Engineer: The target is a DUF4097 family beta strand repeat-containing protein from Streptomyces: MPTIRLIEAFVTLPAGSSLAVVTTSADTTVYGDLARLSVHSVSGDVTAQTVRVLETDTTSGDIAAETVTGELAARSVSGDVQVFSYQGDTANATTVSGDISLSATAQATGFITANSVSGDVHVTGAGHLTPRVHSVSGYALAH

The starting nanobody, numbered sequentially along its chain, is: EVQLVESGGGVVQPGGSLRLSCVASRISVSKNAMAWYRQTPGNQRDWLATILKNGKLMYADSVKGRFTVSRDNAKNTVYLQMNSLRPEDTALYYCRDGKYDYWGQGTLVTVSS

Co-folded model of the target and the binder:
């Protein structure tokens, strides 16, 4: 059997498209605007610029988005979860040892839930909401 | 407490260049995402650029190709190199950390002939 070398895939989609990706170690990086990004990976990092619905599940890959405008569902064991501008109506982020950082804007509504076992959890900009944040042995703060 | 201090702003002619610095204390720029924003009077802060923990870079369309974000981990500093400056780039420029959501005080950039 021939050995397959490193493969990179580049995909151009219309703005507002949806994309589902399954990888083991390949990173997923999205520029521009998507309506939905769903990524399942073991160690690949997930990076998105602007997405309405971000659904991710990694083991050790980090999950980062500049802007989430609708829904965040992010799960990792040891990867971090970070959103600079959360403007959605439902956020659920869960890690075991990864840190969770989610900065809400005034446009954010609904529910924010962020939990870790040993990672730090920081939810900011959510003074107009009632975020549920918890870490068993790390720090958990909501402002 | 985290502290972010921007510097490097000033007055420059159109087409000119400036390099802004953001020195961070009590947060590691190598282990956290860092971002640059700018603000004009009466407007919200506009996102410009982000450098992620893994080193990936993201830019707003309005500055792509003209601005470059980078970091120096030994100095715990993030930079914004601004080239081909235009009068509409006149603004107060801020850096922001992604973990705790602290902002610096801002550094003023004025582009005028």
């Amino acid at each position: 059997m021939p050995t397959i070398r490193l493969i990179e895939a580049f995909v151009t989609l219309p703005a507002g498209s949806s994309l589902a990706v399954v990888t083991t170690s390949a990173d997923t990086t999205v520029y521009g605007d998507l309506a939905r990004l769903s990524v399942h990976s073991v160690s690949g990092d997930v990076t998105a610029q602007t997405v309405r619905v971000l659904e991710t599940d990694t083991t050790s890959g980090d999950i980062a988005a500049e802007t989430v405008t609708g829904e965040l569902a992010a799960r990792s064991v040891s990867g971090d979860v970070q959103v600079f501008s959360y403007q959605g109506d439902t956020a659920n982020a869960t890690t075991v040892s990864g840190d969770i950082s989610l900065s809400a804007t005034a446009q954010a509504t609904g529910f924010i839930t962020a939990n870790s076992v040993s990672g730090d959890v920081h939810v900011t900009g959510a003074g107009h909401l009632t975020p549920r944040v918890h870490s068993v042995s790390g720090y958990a703060l909501a402002h | 407490e985290v502290q972010l201090v921007e510097s490097g702003g000033g007055v420059v002619q159109p087409g000119g260049s400036l390099r802004l610095s953001c020195v961070a204390s009590r947060i590691s720029v190598s282990k956290n995402a860092m971002a640059w924003y700018r603000q004009t009077p009466g407007n919200q802060r506009d996102w410009l650029a982000t450098i992620l923990k893994n080193g990936k870079l993201m830019y707003a369309d309005s500055v792509k190709g003209r601005f470059t974000v980078s970091r120096d981990n030994a100095k715990n500093t993030v930079y914004l190199q601004m080239n081909s400056l235009r009068p509409e780039d006149t603004a107060l420029y801020y850096c922001r950390d992604g973990k705790y959501d602290y902002w610096g005080q801002g550094t003023l950039v004025t582009v005028s002939s």

Analyst: Every structure and effect described here rests on a computed prediction, not a measurement.

Engineer: The first trial pairs A33->T in the binder's CDR1 with R96->Y in CDR3. Both original residues rest against target F84, and R96 also hydrogen-bonds to its backbone. What happens?

Analyst: Computed binding goes down sharply. T33 hydrogen-bonds to target Q82, but Y96 only grazes target H122 and T124, and the binder shifts. Losing the arginine's bond may matter, though this trial cannot separate the replacements.

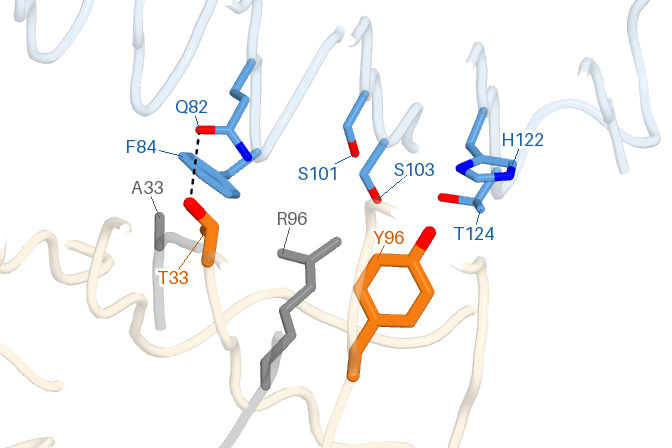
A33->T and R96->Y, with old side chains gray, new ones orange and target residues blue, including Q82, F84, H122 and T124. Only one of the repeated predictions is pictured each time, with dashes for its possible hydrogen bonds; the text counts only contacts that most of the models share.

Engineer: What about L57->F in CDR2, where leucine just brushes target Y31?

Analyst: It is predicted to be harmless, and the starting design remains the baseline. Phenylalanine makes equally little contact, which probably explains the tie.

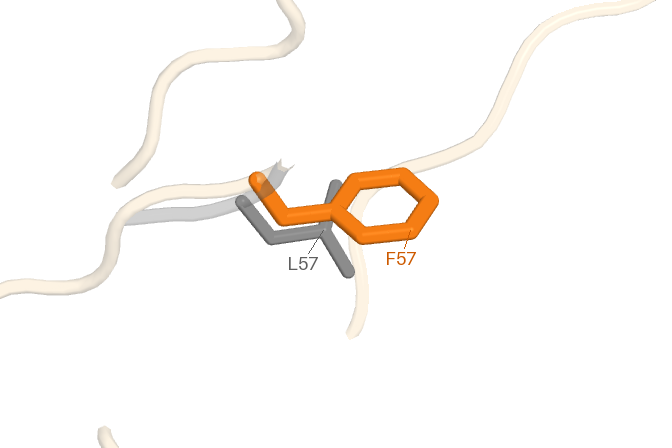
L57->F, with no target residue near enough to draw.

Engineer: And R96->F alone, replacing the arginine that bonds to target F84?

Analyst: That scores far below the baseline. F96 hardly reaches target S101 and T124, the binder moves, and framework Y37 loses its hydrogen bond to target E66. Neither aromatic tried here keeps the backbone bond, suggesting that arginine helps anchor the pose.

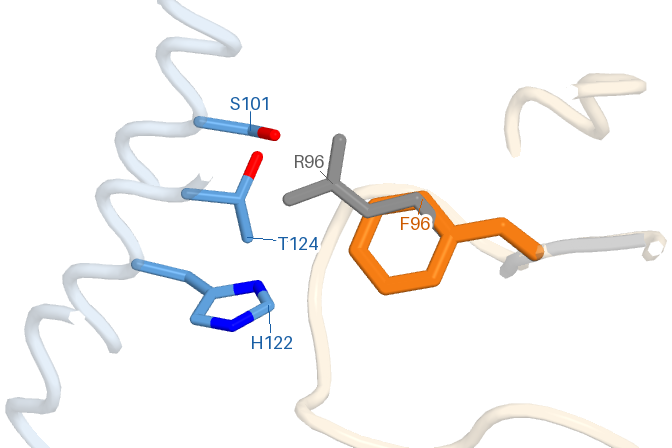
R96->F near target S101, H122 and T124, with the old binder laid onto the new pose.

Engineer: In CDR3, the backbone of G98 hydrogen-bonds to target Q82. How does G98->L fare?

Analyst: The modelled interface deteriorates badly. Leucine meets target F84, but the Q82 bond disappears, and binder A35 and R96 lose their packing against that ring. The loop may need glycine's small size or backbone freedom.

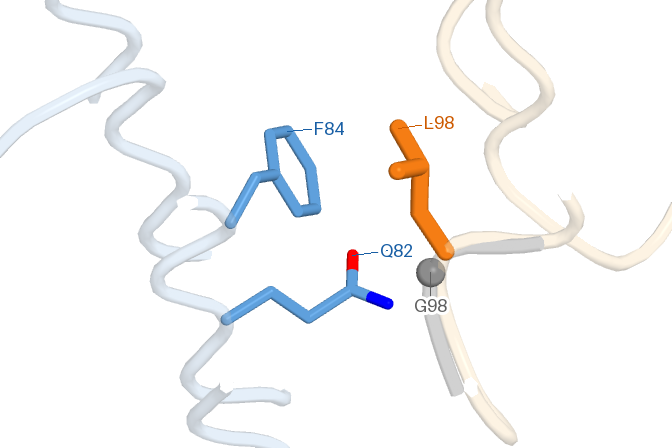
G98->L beside target Q82 and F84.

Engineer: T50 in CDR2 hydrogen-bonds to target E66 and touches F84. What does T50->E do?

Analyst: It is expected to hurt greatly. The binder cannot be placed with confidence, so its new contacts are unknown. A plausible cause is repulsion between the added carboxylate and target E66.

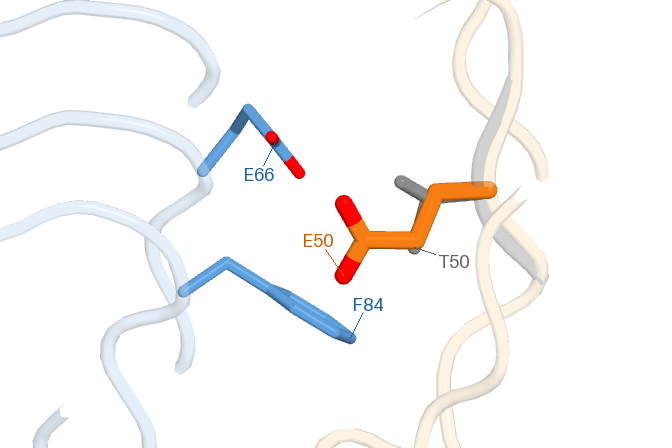
T50->E near target E66 and F84, with the variant laid onto the earlier design's pose.

Engineer: Back at binder A33, which lies against target F84, what comes of A33->W?

Analyst: Computed binding goes down. Tryptophan spreads across target D62, A64, D80, V81, Q82 and F84, yet binder T50 loses its bond to target E66. The bulky ring probably disturbs its neighbours, and covering acidic groups can be costly.

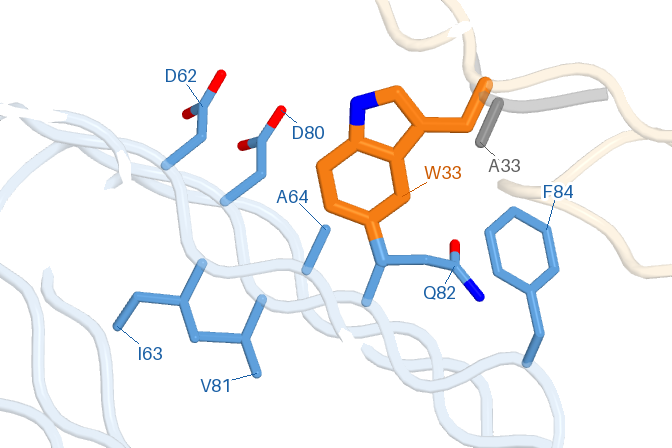
A33->W among target residues including D62, A64, D80, Q82 and F84.

Engineer: Suppose A33->T, next to target F84, comes with Y100->I in CDR3, where tyrosine leans on target H122?

Analyst: The pair is predicted to be very harmful. T33 again bonds to target Q82, I100 scarcely contacts target H122, and binder W47 and T50 lose their bonds to target E66. Both trials containing T33 fare poorly, but neither isolates it.

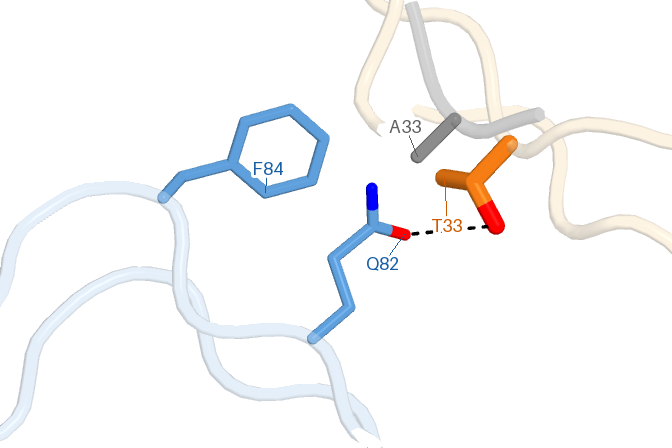
A33->T beside target Q82 and F84.

Engineer: Next are L57->Q and G98->A. The leucine skims target Y31, and the glycine bonds to target Q82. What is the result?

Analyst: The variant scores far below the baseline. The backbone of Q57 bonds to target Y31, while A98 trades the Q82 bond for contact with target F84. The resemblance to G98->L points toward the alanine, without proving it responsible.

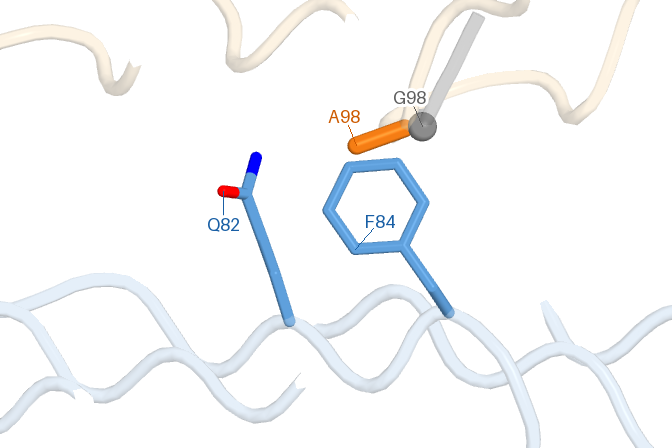
G98->A with target Q82 and F84.

Engineer: A35 in CDR1 also sits against target F84. How about A35->W?

Analyst: The modelled interface deteriorates severely. W35 touches target F84, S101 and S103 in a shifted pose, and binder Y37 switches from target E66 to S103. There seems to be no room for tryptophan in the original arrangement.

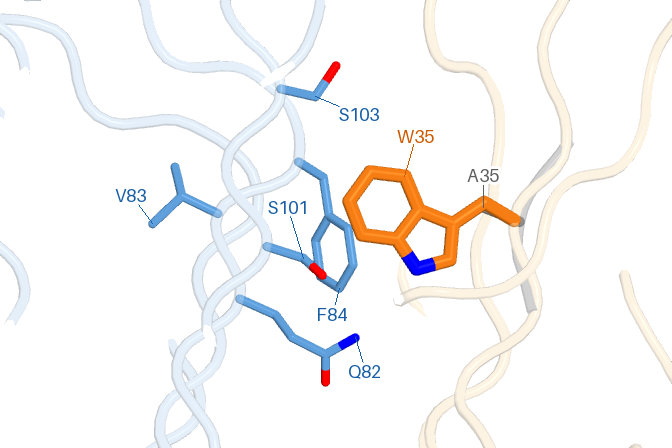
A35->W near target F84, S101 and S103, with the old binder laid onto the new pose.

Engineer: What does T50->S do to the starting design, where threonine contacts target E66 and F84?

Analyst: Computed binding goes up, and this becomes the baseline. Serine keeps the F84 contact without the E66 bond. Binder L52 now reaches target F84, binder A33 reaches target Q82, and binder K53 exchanges target D62 for D99. Removing a methyl group may let the surrounding residues settle more comfortably.

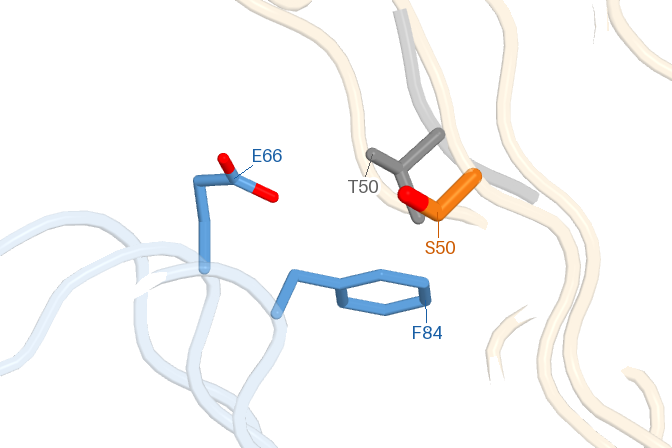
T50->S beside target E66 and F84.

Engineer: In this baseline, K99 in CDR3 forms a salt bridge with target D120 and touches H122. What follows from K99->T?

Analyst: It is predicted to be helpful and is carried forward with S50. Threonine stays against target H122 but gives up the salt bridge, while framework K64 gains a hydrogen bond to target Y31. These contacts do not clearly explain the gain.

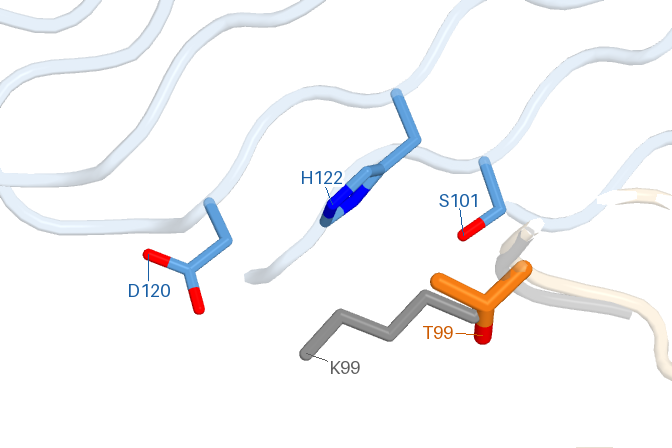
K99->T with target S101, D120 and H122.

Engineer: Now CDR2 takes N54->K and Y59->R. The asparagine hydrogen-bonds to target D45 and D62, and the tyrosine's backbone to target Q49. How do they do?

Analyst: The modelled interface improves, and both join the baseline. K54 forms salt bridges with target D62 and D80, while binder K53 lets go of D80. R59 only brushes target Y31 and Q49. A positive charge suits this acidic patch, but neither replacement can be credited alone.

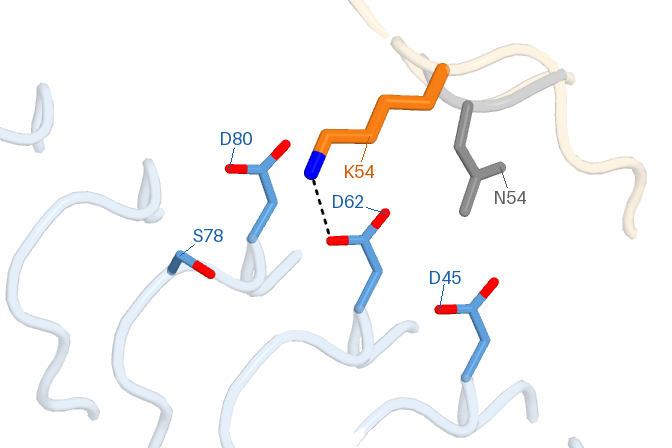
N54->K among target D45, D62, S78 and D80.

Engineer: What about K53->R with R59->K? Binder K53 pairs with target D99, and R59 hardly reaches target Y31 and Q49.

Analyst: Computed binding is essentially unchanged, so the baseline stays. R53 bridges to both target D80 and D99, and K59 remains peripheral. The extra bridge may add little because binder K54 already engages target D80.

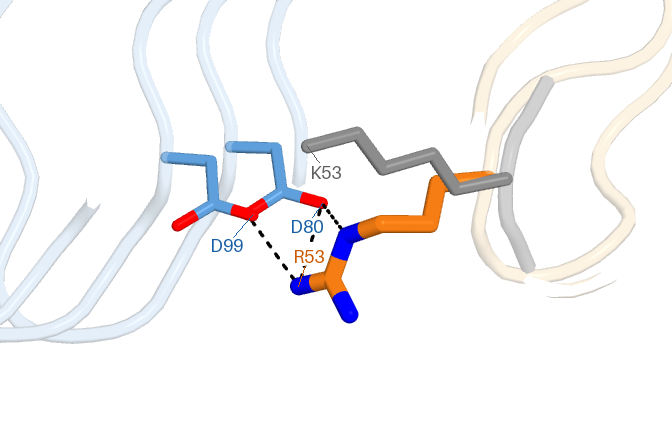
K53->R beside target D80 and D99.

Engineer: Binder A33 now lies against target Q82 and F84. And with A33->P?

Analyst: That scores level with the baseline and is not kept. Proline touches the same residues, suggesting that its compact ring fits where tryptophan is too large.

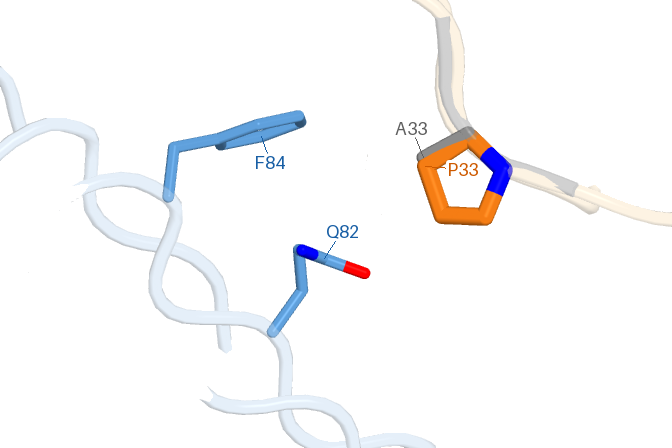
A33->P with target Q82 and F84.

Engineer: Consider M58->F in CDR2 with G98->N. Methionine lies across target T47, A64 and A65, and glycine still bonds to target Q82. What changes?

Analyst: Together they are expected to hurt considerably. F58 keeps target T47 but otherwise contacts T29, Y31, A48 and Q49. N98 bonds to target V83 and S103 instead of Q82. Losing glycine is again a suspect, although the phenylalanine may contribute.

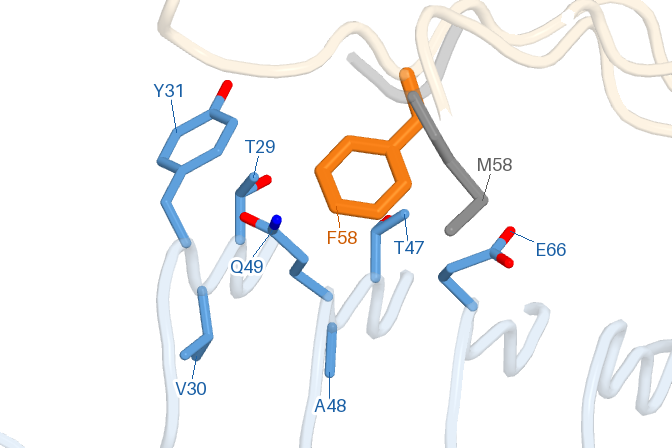
M58->F near target residues including T29, Y31, T47, A48 and Q49.

Engineer: Which design comes out best overall?

Analyst: The one carrying T50->S, N54->K, Y59->R and K99->T. It scores far above the start, with a confidently predicted interface: EVQLVESGGGVVQPGGSLRLSCVASRISVSKNAMAWYRQTPGNQRDWLASILKKGKLMRADSVKGRFTVSRDNAKNTVYLQMNSLRPEDTALYYCRDGTYDYWGQGTLVTVSS

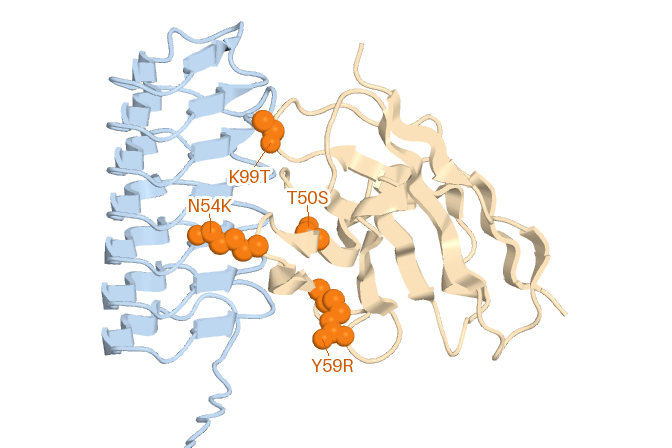
The final complex, with the target pale blue, the binder pale orange and side chains that differ from the start as orange spheres.

Engineer: So what does this target want from a binder?

Analyst: The predictions favor small side chains around target F84: binder A33 (or proline), A35 and S50, with L52 adding hydrophobic contact. In CDR3, they favor R96 bonding to the backbone of target F84 and G98 bonding to target Q82. Binder T99 and Y100 rest against target H122.

Framework aromatics Y37 and W47 meet target E66, and binder M58 covers target T47, A64 and A65. Positive CDR2 side chains match the target's aspartates: K53 with D99, K54 with D62 and D80, and K56 with D27 and D45.

In the binder, the predictions argue against tryptophan at 33 or 35, glutamate at 50, aromatics at 96 and leucine at 98, where other side chains are also suspect. Added contacts do not reliably raise predicted binding, especially when they disturb the fit around target F84.